Shaping a nanobody against a DUF6265 domain-containing protein

A tyrosine, with an aspartate beside it and methionines nearby, marks the binding site on the target, a DUF6265 domain-containing protein from Sphingomonadales. All structures and binding effects here are computed, not measured.

Target sequence: MFKHIIAAVSLLTLAGTGAAGTADVPLPNWMAGAWIESDGDAWAEEYWTPARGGLMIGAARTGKGKSLESWEATRIQTDDSGTVSFIASPNGGAPVRFSMVSADRTAIVFANPAHDYPQRIRYWRVGKLLRAEISLADGSMPMRWEYRPMGEPSGVSTPSQKSDDGAPAGG

Starting nanobody: DVQLQASGGGSVQAGGSLRLSCVASQNLSVNDILGWYRQVPGSQRERVALIKDEKTNYAGSVEGRFTISRDNAKNSIYLQMNNLKPEDSAVYYCRAFLRGSYWGQGTQVTVSS

Folding the sequences together gives this model.
Amino acid sequence: MFKHIIAAVSLLTLAGTGAAGTADVPLPNWMAGAWIESDGDAWAEEYWTPARGGLMIGAARTGKGKSLESWEATRIQTDDSGTVSFIASPNGGAPVRFSMVSADRTAIVFANPAHDYPQRIRYWRVGKLLRAEISLADGSMPMRWEYRPMGEPSGVSTPSQKSDDGAPAGG
Amino acid sequence: DVQLQASGGGSVQAGGSLRLSCVASQNLSVNDILGWYRQVPGSQRERVALIKDEKTNYAGSVEGRFTISRDNAKNSIYLQMNNLKPEDSAVYYCRAFLRGSYWGQGTQVTVSS
């Protein structure tokens, strides 16, 4: 019966995978920096240290004008078993851990299918930009950010931003 | 801050229907994630339904019976609850997700057998 052969092959391929947070994957230094997204008076900021000692320390905050809406403390770390994890403490509260499930030179994905929301966190680079996405585990219900390095123009120029010497025009 | 005001709870016999409403104090984008949660006394809040733009996600226990929807012009989200069961009795909360989350005040739903 051809169904028995297909079932046996499928069962074997499912049993061999699951190496999340491999010990040889370097921490995502390409996330390091100070990052901002803005739209009118709404803003979102995210900060990451370079990797050192198996640890990147981070933070995020969002707001509108002068008002803070939310913040979180974060870290990305390699534990003693070699597992890489993203850990978030929303508004300084109880930490939530997401294990790395994939990574390459400019992208990384973390997951916690048992968490209510998000269950999946993705970061990747597009040119100078840092993109972030959170979602359910299957990628549905996404929320996304497109961060630029702090100190770069958002595309809304000040009137004096015509300098060609490479120095920022104060803003 | 976003403030959320939930309403429309009440008492109904099993098999009946209710429609919950939640009004936000400021405009929400179609890209925001909005949802309904419920809590039975002594238990954790559980996710009932989420909506982002036109896409929805339901808890298995309510799928096919409950429908989440939104009306951007009224800055509102809704939960249509059909074929209600005694197990659906709970305090229902609306929630909005930005980077953090915002909760509405609860509205009681009671389903009698």
């Amino acid at each position: 019966m051809f169904k028995h052969i297909i079932a046996a092959v499928s069962l074997l391929t499912l049993a061999g995978t699951g190496a999340a947070g491999t010990a040889d994957v370097p921490l995502p230094n390409w996330m390091a920096g100070a990052w901002i997204e803005s739209d009118g008076d709404a803003w979102a900021e995210e900060y990451w240290t370079p990797a050192r000692g198996g640890l990147m320390i981070g933070a995020a905050r969002t707001g509108k004008g002068k008002s803070l809406e939310s913040w979180e403390a974060t870290r990305i770390q390699t534990d003693d078993s070699g597992t890489v994890s993203f850990i978030a403490s929303p508004n300084g509260g109880a930490p939530v851990r997401f294990s790395m499930v994939s990574a390459d030179r400019t992208a990384i994905v973390f997951a916690n299918p048992a968490h209510d929301y998000p269950q999946r966190i993705r970061y990747w680079r597009v040119g100078k930009l840092l993109r972030a996405e959170i979602s359910l585990a299957d990628g549905s219900m996404p929320m996304r950010w497109e961060y630029r390095p702090m100190g770069e123009p958002s595309g809304v120029s000040t009137p004096s931003q015509k300098s060609d010497d490479g120095a920022p025009a104060g803003g | 801050d976003v403030q959320l005001q939930a309403s429309g709870g009440g008492s109904v016999q099993a098999g009946g229907s209710l429609r919950l409403s939640c009004v936000a104090s400021q405009n929400l984008s179609v890209n925001d994630i909005l949802g309904w949660y419920r809590q039975v006394p002594g238990s954790q809040r559980e996710r009932v339904a989420l909506i982002k733009d036109e896409k929805t996600n339901y808890a298995g226990s309510v799928e096919g019976r409950f429908t989440i929807s939104r009306d951007n012009a009224k800055n509102s989200i809704y939960l249509q609850m059909n074929n209600l069961k005694p197990e659906d009795s709970a305090v229902y909360y609306c929630r909005a997700f930005l980077r953090g989350s915002y909760w509405g005040q609860g509205t009681q739903v009671t389903v009698s057998s």

Numbering is sequential along each chain, not by an antibody scheme. Every substitution is made in the binder, on the best version so far, called the working design.

The first variant combines Ile33Glu and Arg95Lys. Ile33 in CDR1 rests against target Tyr117, Met141 and Met143, while Arg95 in CDR3 forms a salt bridge with target Asp116. Could the pair cost the binder some grip?

Prediction: Yes, the grip loosens sharply. No reliable binding pose emerges, possibly because glutamate brings charge into a nonpolar patch.

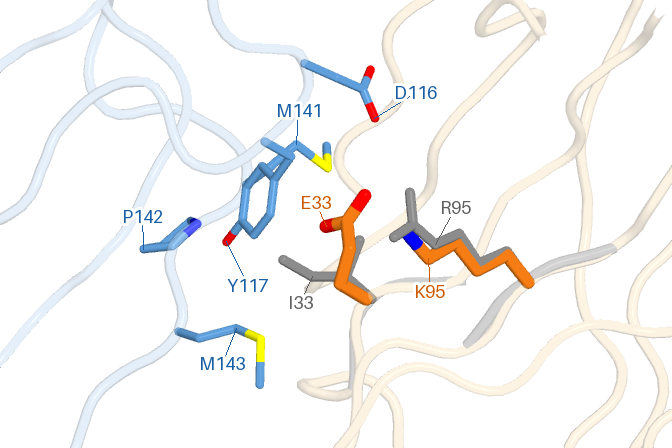
Ile33Glu and Arg95Lys laid onto the earlier pose, with old side chains gray, new ones orange and target residues, including Asp116 and Tyr117, blue. Only one of the repeated predictions is pictured each time, with dashes for its possible hydrogen bonds; some don't hold up in repeat predictions, and the text doesn't count them.

Ile33Arg alters the same isoleucine, and Tyr102Lys replaces a CDR3 residue that grazes target Glu69. Do they compromise binding relative to the working design?

Prediction: Yes, severely. The binder's placement becomes uncertain. A positive charge may also suit the patch poorly, though Tyr102Lys could contribute.

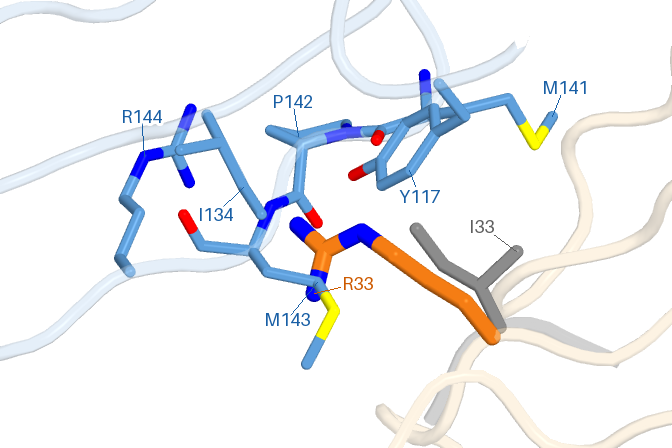
Ile33Arg laid onto the earlier pose near target Tyr117, Met141 and Met143.

Lys52 in CDR2 lies against target Met141, and Leu98 in CDR3 brushes target Met143. Do Lys52Tyr and Leu98Lys make the association less stable?

Prediction: Yes, much less stable. Without a dependable pose, the contacts cannot say why.

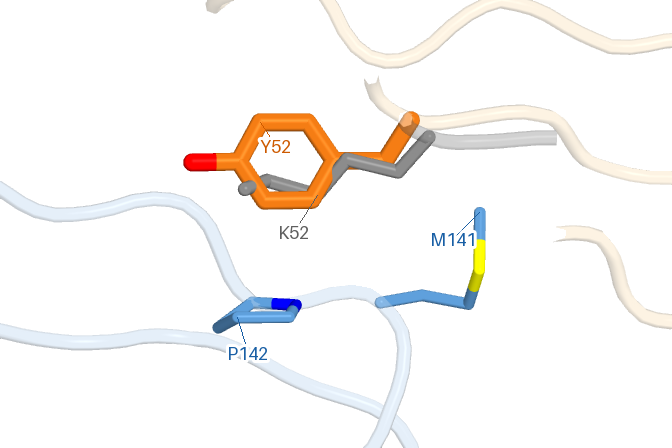
Lys52Tyr beside target Met141 and Pro142.

Leu98Trp and Arg99Phe put aromatic rings into CDR3, where the leucine skims target Met143 and the arginine just reaches target Ala44, Thr62 and Ser70. Do they compromise recognition?

Prediction: Yes, recognition suffers. No clear docking arrangement appears; adjacent bulky rings may disturb the loop.

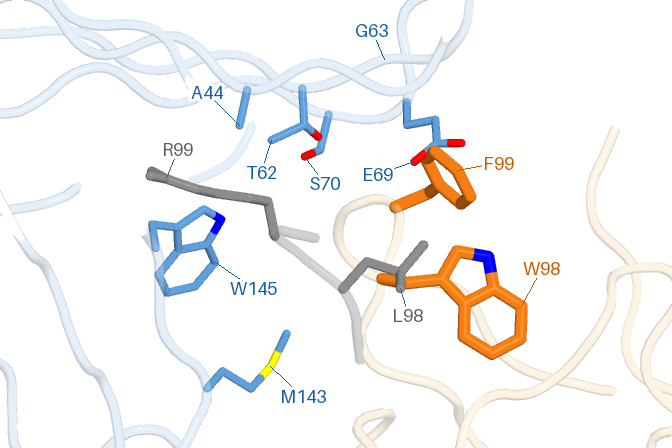
Leu98Trp and Arg99Phe laid onto the earlier pose near target Thr62, Ser70 and Met143.

Phe97 in CDR3 leans on target Tyr117. Is the binder weaker or stronger with Phe97Trp?

Prediction: Neither. Tryptophan keeps that contact and adds target Met143, so a larger ring seems tolerated without benefit. Phenylalanine stays.

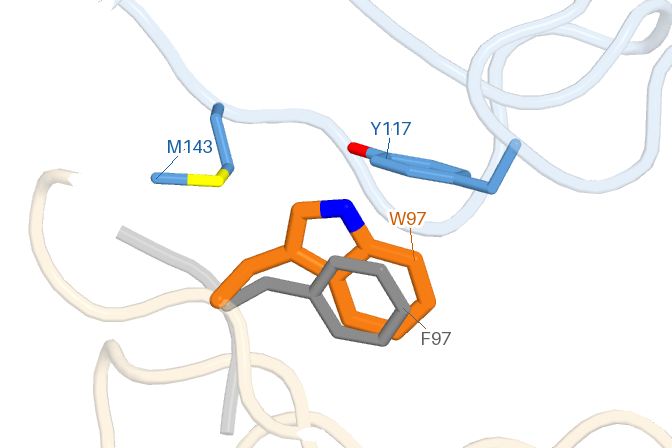
Phe97Trp beside target Tyr117 and Met143.

Leu50 in CDR2 contacts target Met141, and Gly100 in CDR3 scarcely meets target Ser70. Could Leu50Thr with Gly100Lys loosen the binder's grip?

Prediction: Yes, greatly. The variant has no trustworthy pose. Lost hydrophobic surface at 50 or a long, charged side chain at 100 could be responsible.

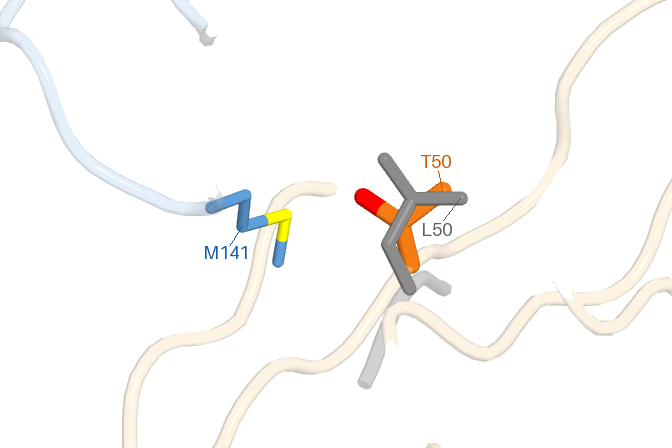
Leu50Thr beside target Met141.

Ile33Glu now comes alone, replacing the isoleucine against target Tyr117, Met141 and Met143. Does it compromise binding?

Prediction: Yes, severely. This substitution is enough to leave the pose unresolved, probably because shedding water from a carboxylate is costly among these largely nonpolar side chains.

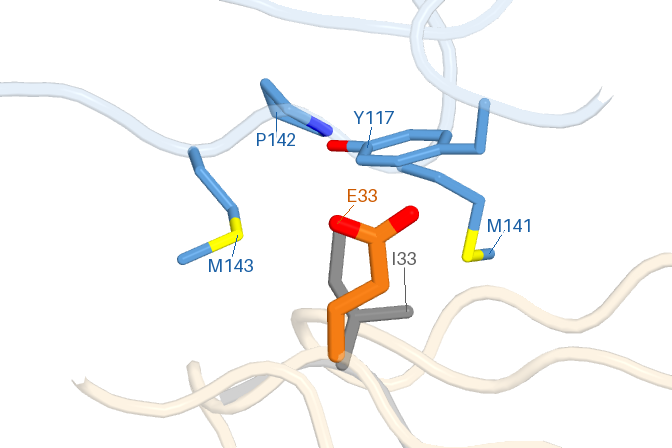
Ile33Glu laid onto the earlier pose near target Tyr117, Met141 and Met143.

Ile33Val shortens the side chain on that patch, while Gly100Ala adds a methyl group where glycine grazes target Ser70. Do they make the association less stable?

Prediction: No, it becomes more stable, and both enter the working design. The pose shifts, with Val33 against target Met143 and Ala100 against target Glu69. Small nonpolar groups may seat the loops better, but neither substitution can be credited alone.

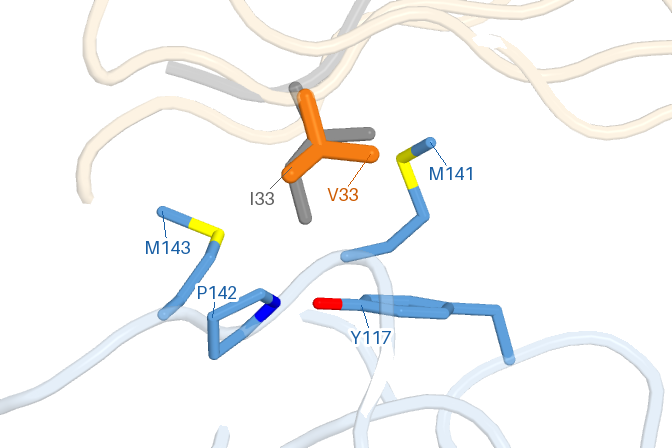
Ile33Val among target Tyr117, Met141 and Met143.

Ala100Arg replaces the alanine now touching target Glu69. Does it compromise recognition?

Prediction: Yes, badly. Arginine meets target Ser70 and hydrogen-bonds to target Asn91 instead of pairing with the glutamate, while binder Lys52 gains packing against target Met141 and Pro142. These gains do not explain the loss; the position may prefer a small residue.

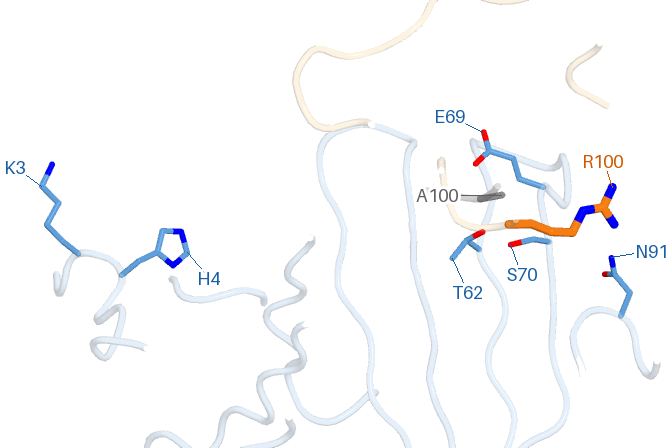
Ala100Arg near target Glu69, Ser70 and Asn91.

Ile51 in CDR2 brushes target Met141, while Arg99 now touches target Ala42 and forms a salt bridge with target Glu69. Is the binder weaker or stronger with Ile51Gln and Arg99Asn?

Prediction: Neither, so the pair is not kept. In a shifted pose, Gln51 remains peripheral and Asn99 hydrogen-bonds to Glu69, perhaps compensating for the salt bridge.

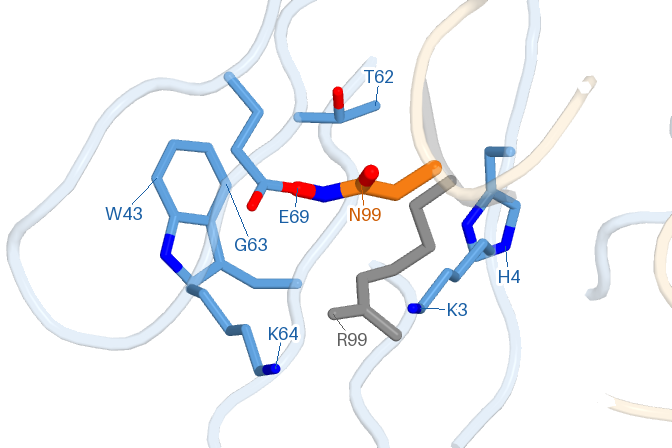
Arg99Asn near target Thr62, Lys64 and Glu69.

Binder Lys52 now hydrogen-bonds to the backbone of target Pro142. Could Lys52Gln cost the binder some grip?

Prediction: No, the grip tightens, and Gln52 is carried forward. It keeps the hydrogen bond and nestles against target Met141 and Pro142, while binder Val33 also reaches Met141. A neutral amide probably suits this nonpolar neighborhood better than a charged amine.

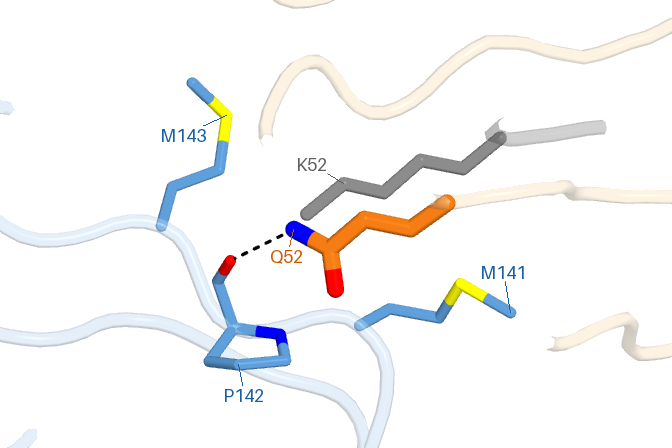
Lys52Gln beside target Met141, Pro142 and Met143.

Binder Val33 now sits against target Tyr117, Met141 and Met143. Does Val33Tyr compromise binding relative to the working design?

Prediction: Yes, drastically. No convincing pose remains. The ring is likely too large, suggesting that size matters here as well as charge.

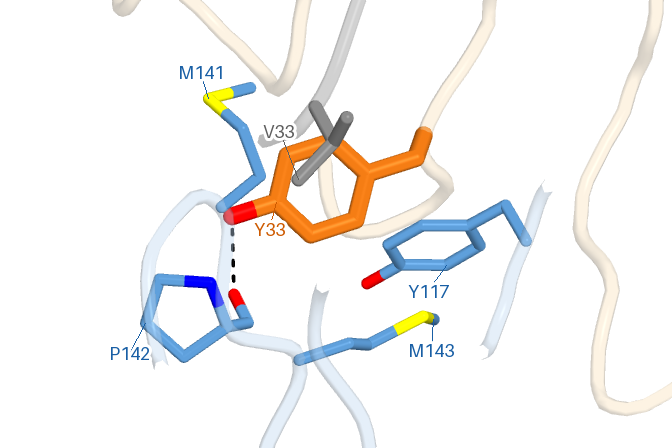
Val33Tyr among target Tyr117, Met141 and Met143.

Asn31 in CDR1 skims target Pro142 and Met143. Binder Arg99 currently forms a salt bridge with target Glu37 and touches target Ala42 and Thr62. Do Asn31Tyr and Arg99Lys destabilize the association?

Prediction: Yes, it becomes less stable. The pose shifts, and Tyr31 stays marginal. Lys99 keeps the salt bridge, hydrogen-bonds to the backbone of target Arg144 and meets target Trp145. These contacts offer no clear cause.

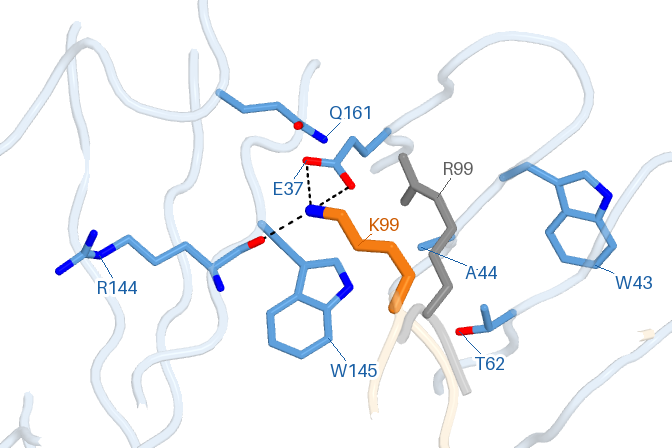
Arg99Lys near target Glu37, Arg144 and Trp145.

Arg95Tyr and Arg99Leu replace the CDR3 arginines that form salt bridges with target Asp116 and Glu37, respectively. Do they compromise recognition?

Prediction: No, recognition improves, and both join the working design. The binder repositions, setting Tyr95 against target Tyr117 and Leu99 against target Glu69. In the framework, Arg45 takes over the Asp116 salt bridge, Tyr37 moves its hydrogen bond to that aspartate's backbone, and Arg47 leaves that backbone for target Leu136. The pair may help by adding packing while the aspartate still has a charged partner.

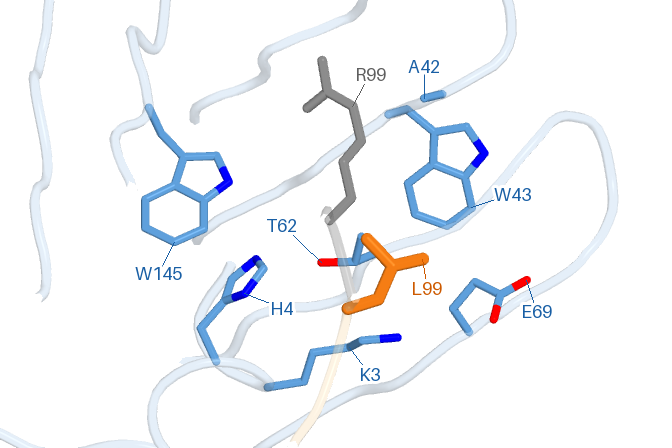
Arg99Leu near target Ala42, Thr62 and Glu69.

Binder Leu50 now contacts target Leu136 and Met141, while Phe97 touches target Lys3, His4, Ala7, Tyr117 and Ile134. Is the binder weaker or stronger with Leu50Phe and Phe97Tyr?

Prediction: Weaker. In an altered pose, Phe50 adds target Tyr117, but Tyr97 trades the target's helical Lys3, His4 and Ala7 for Met143. Leaving the helix may outweigh the added packing.

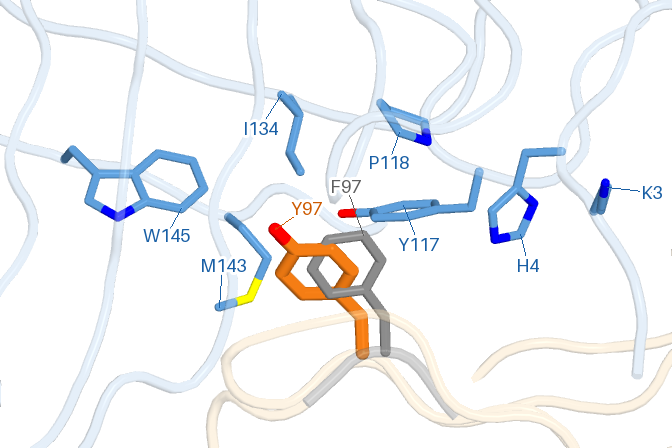
Phe97Tyr near target His4, Tyr117, Ile134 and Met143.

In CDR3, Leu98 grazes target Met143 and Ser101 rests on target Ala7. Could Leu98Ala with Ser101Glu cost some grip?

Prediction: No, the grip stays about as before, and neither is kept. Ala98 remains marginal and Glu101 only brushes target Tyr117. New backbone hydrogen bonds, from binder Asp1 to target Glu69 and binder Leu99 to target Thr62, may offset the lost Ala7 contact.

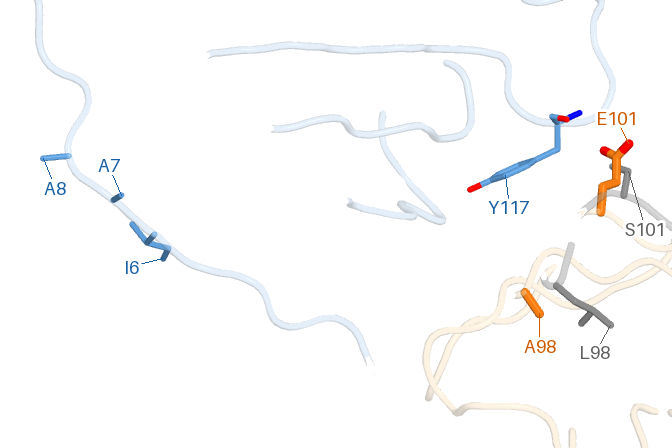
Ser101Glu and Leu98Ala with target Ala7 and Tyr117.

Phe97Arg replaces the ring spanning the target's helix, Tyr117 and Ile134, while Ala100Val enlarges a residue now lacking a steady partner. Do they compromise binding?

Prediction: Yes, binding weakens. The pose moves: Arg97 leaves the helix, adds target Pro118 and Met143, and hydrogen-bonds to the Tyr117 backbone, while Val100 meets target Pro90. Binder Asn57 loses target Leu136 and Ser140, so the cost may extend into CDR2.

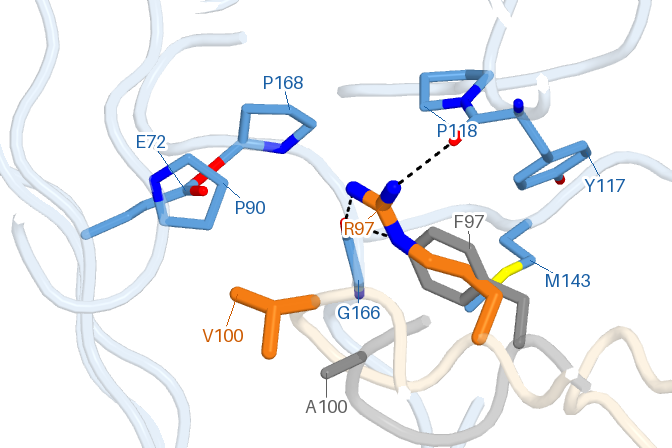
Phe97Arg and Ala100Val with target Pro90, Tyr117 and Pro118.

Asn57 in CDR2 lies against target Leu136 and Met141 and hydrogen-bonds to target Ser140, while Phe97 spans the helix, Tyr117 and Ile134 of the target. Do Asn57Arg and Phe97Ile make the association less stable?

Prediction: Yes, far less stable. Arg57 keeps its partners and adds a salt bridge to target Asp138, but Ile97 reaches only target Tyr117 and Met143. As the pose shifts, binder Arg47, Gln52 and Trp103 lose packing. Removing the aromatic ring is a plausible cause, though it is not isolated.

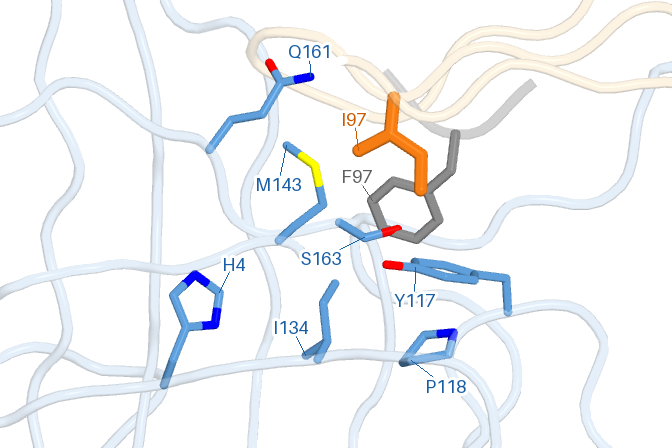
Phe97Ile near target Tyr117, Ile134 and Met143.

The best design overall carries Ile33Val, Lys52Gln, Arg95Tyr, Arg99Leu and Gly100Ala. It is predicted to bind far better than the start, with a confidently modelled interface.

Final sequence: DVQLQASGGGSVQAGGSLRLSCVASQNLSVNDVLGWYRQVPGSQRERVALIQDEKTNYAGSVEGRFTISRDNAKNSIYLQMNNLKPEDSAVYYCYAFLLASYWGQGTQVTVSS

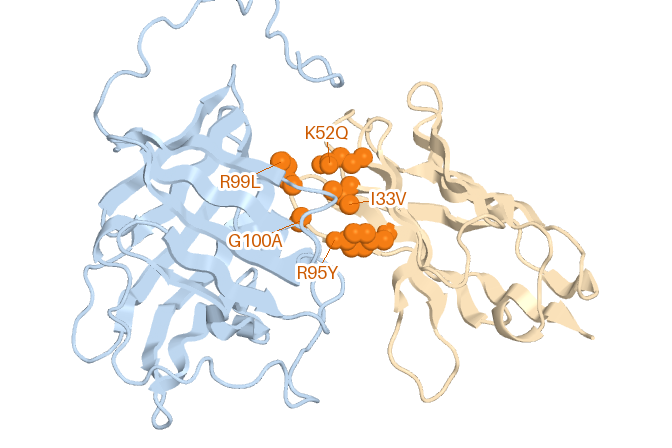
The final complex, with the target pale blue, the binder pale orange and side chains that differ from the start as orange spheres.

The predictions favor a binder that covers target Tyr117, Leu136, Met141 and Met143 with uncharged side chains of suitable size. That means a compact aliphatic residue at binder position 33, leucine at 50, and neutral amides at 52 and 57 to hydrogen-bond with the target's Pro142 backbone and Ser140. In CDR3, they favor phenylalanine at 97 between target Tyr117 and the helix, Tyr95 together with Leu99, and a small residue at 100. Framework Tyr37, Arg45 and Trp103 attend to target Asp116.

The clearest things to avoid are charge or a bulky ring at 33 and arginine at 100. Paired substitutions also caution against replacing Leu50 or giving up the ring at 97. An extra contact or salt bridge does not by itself improve predicted binding.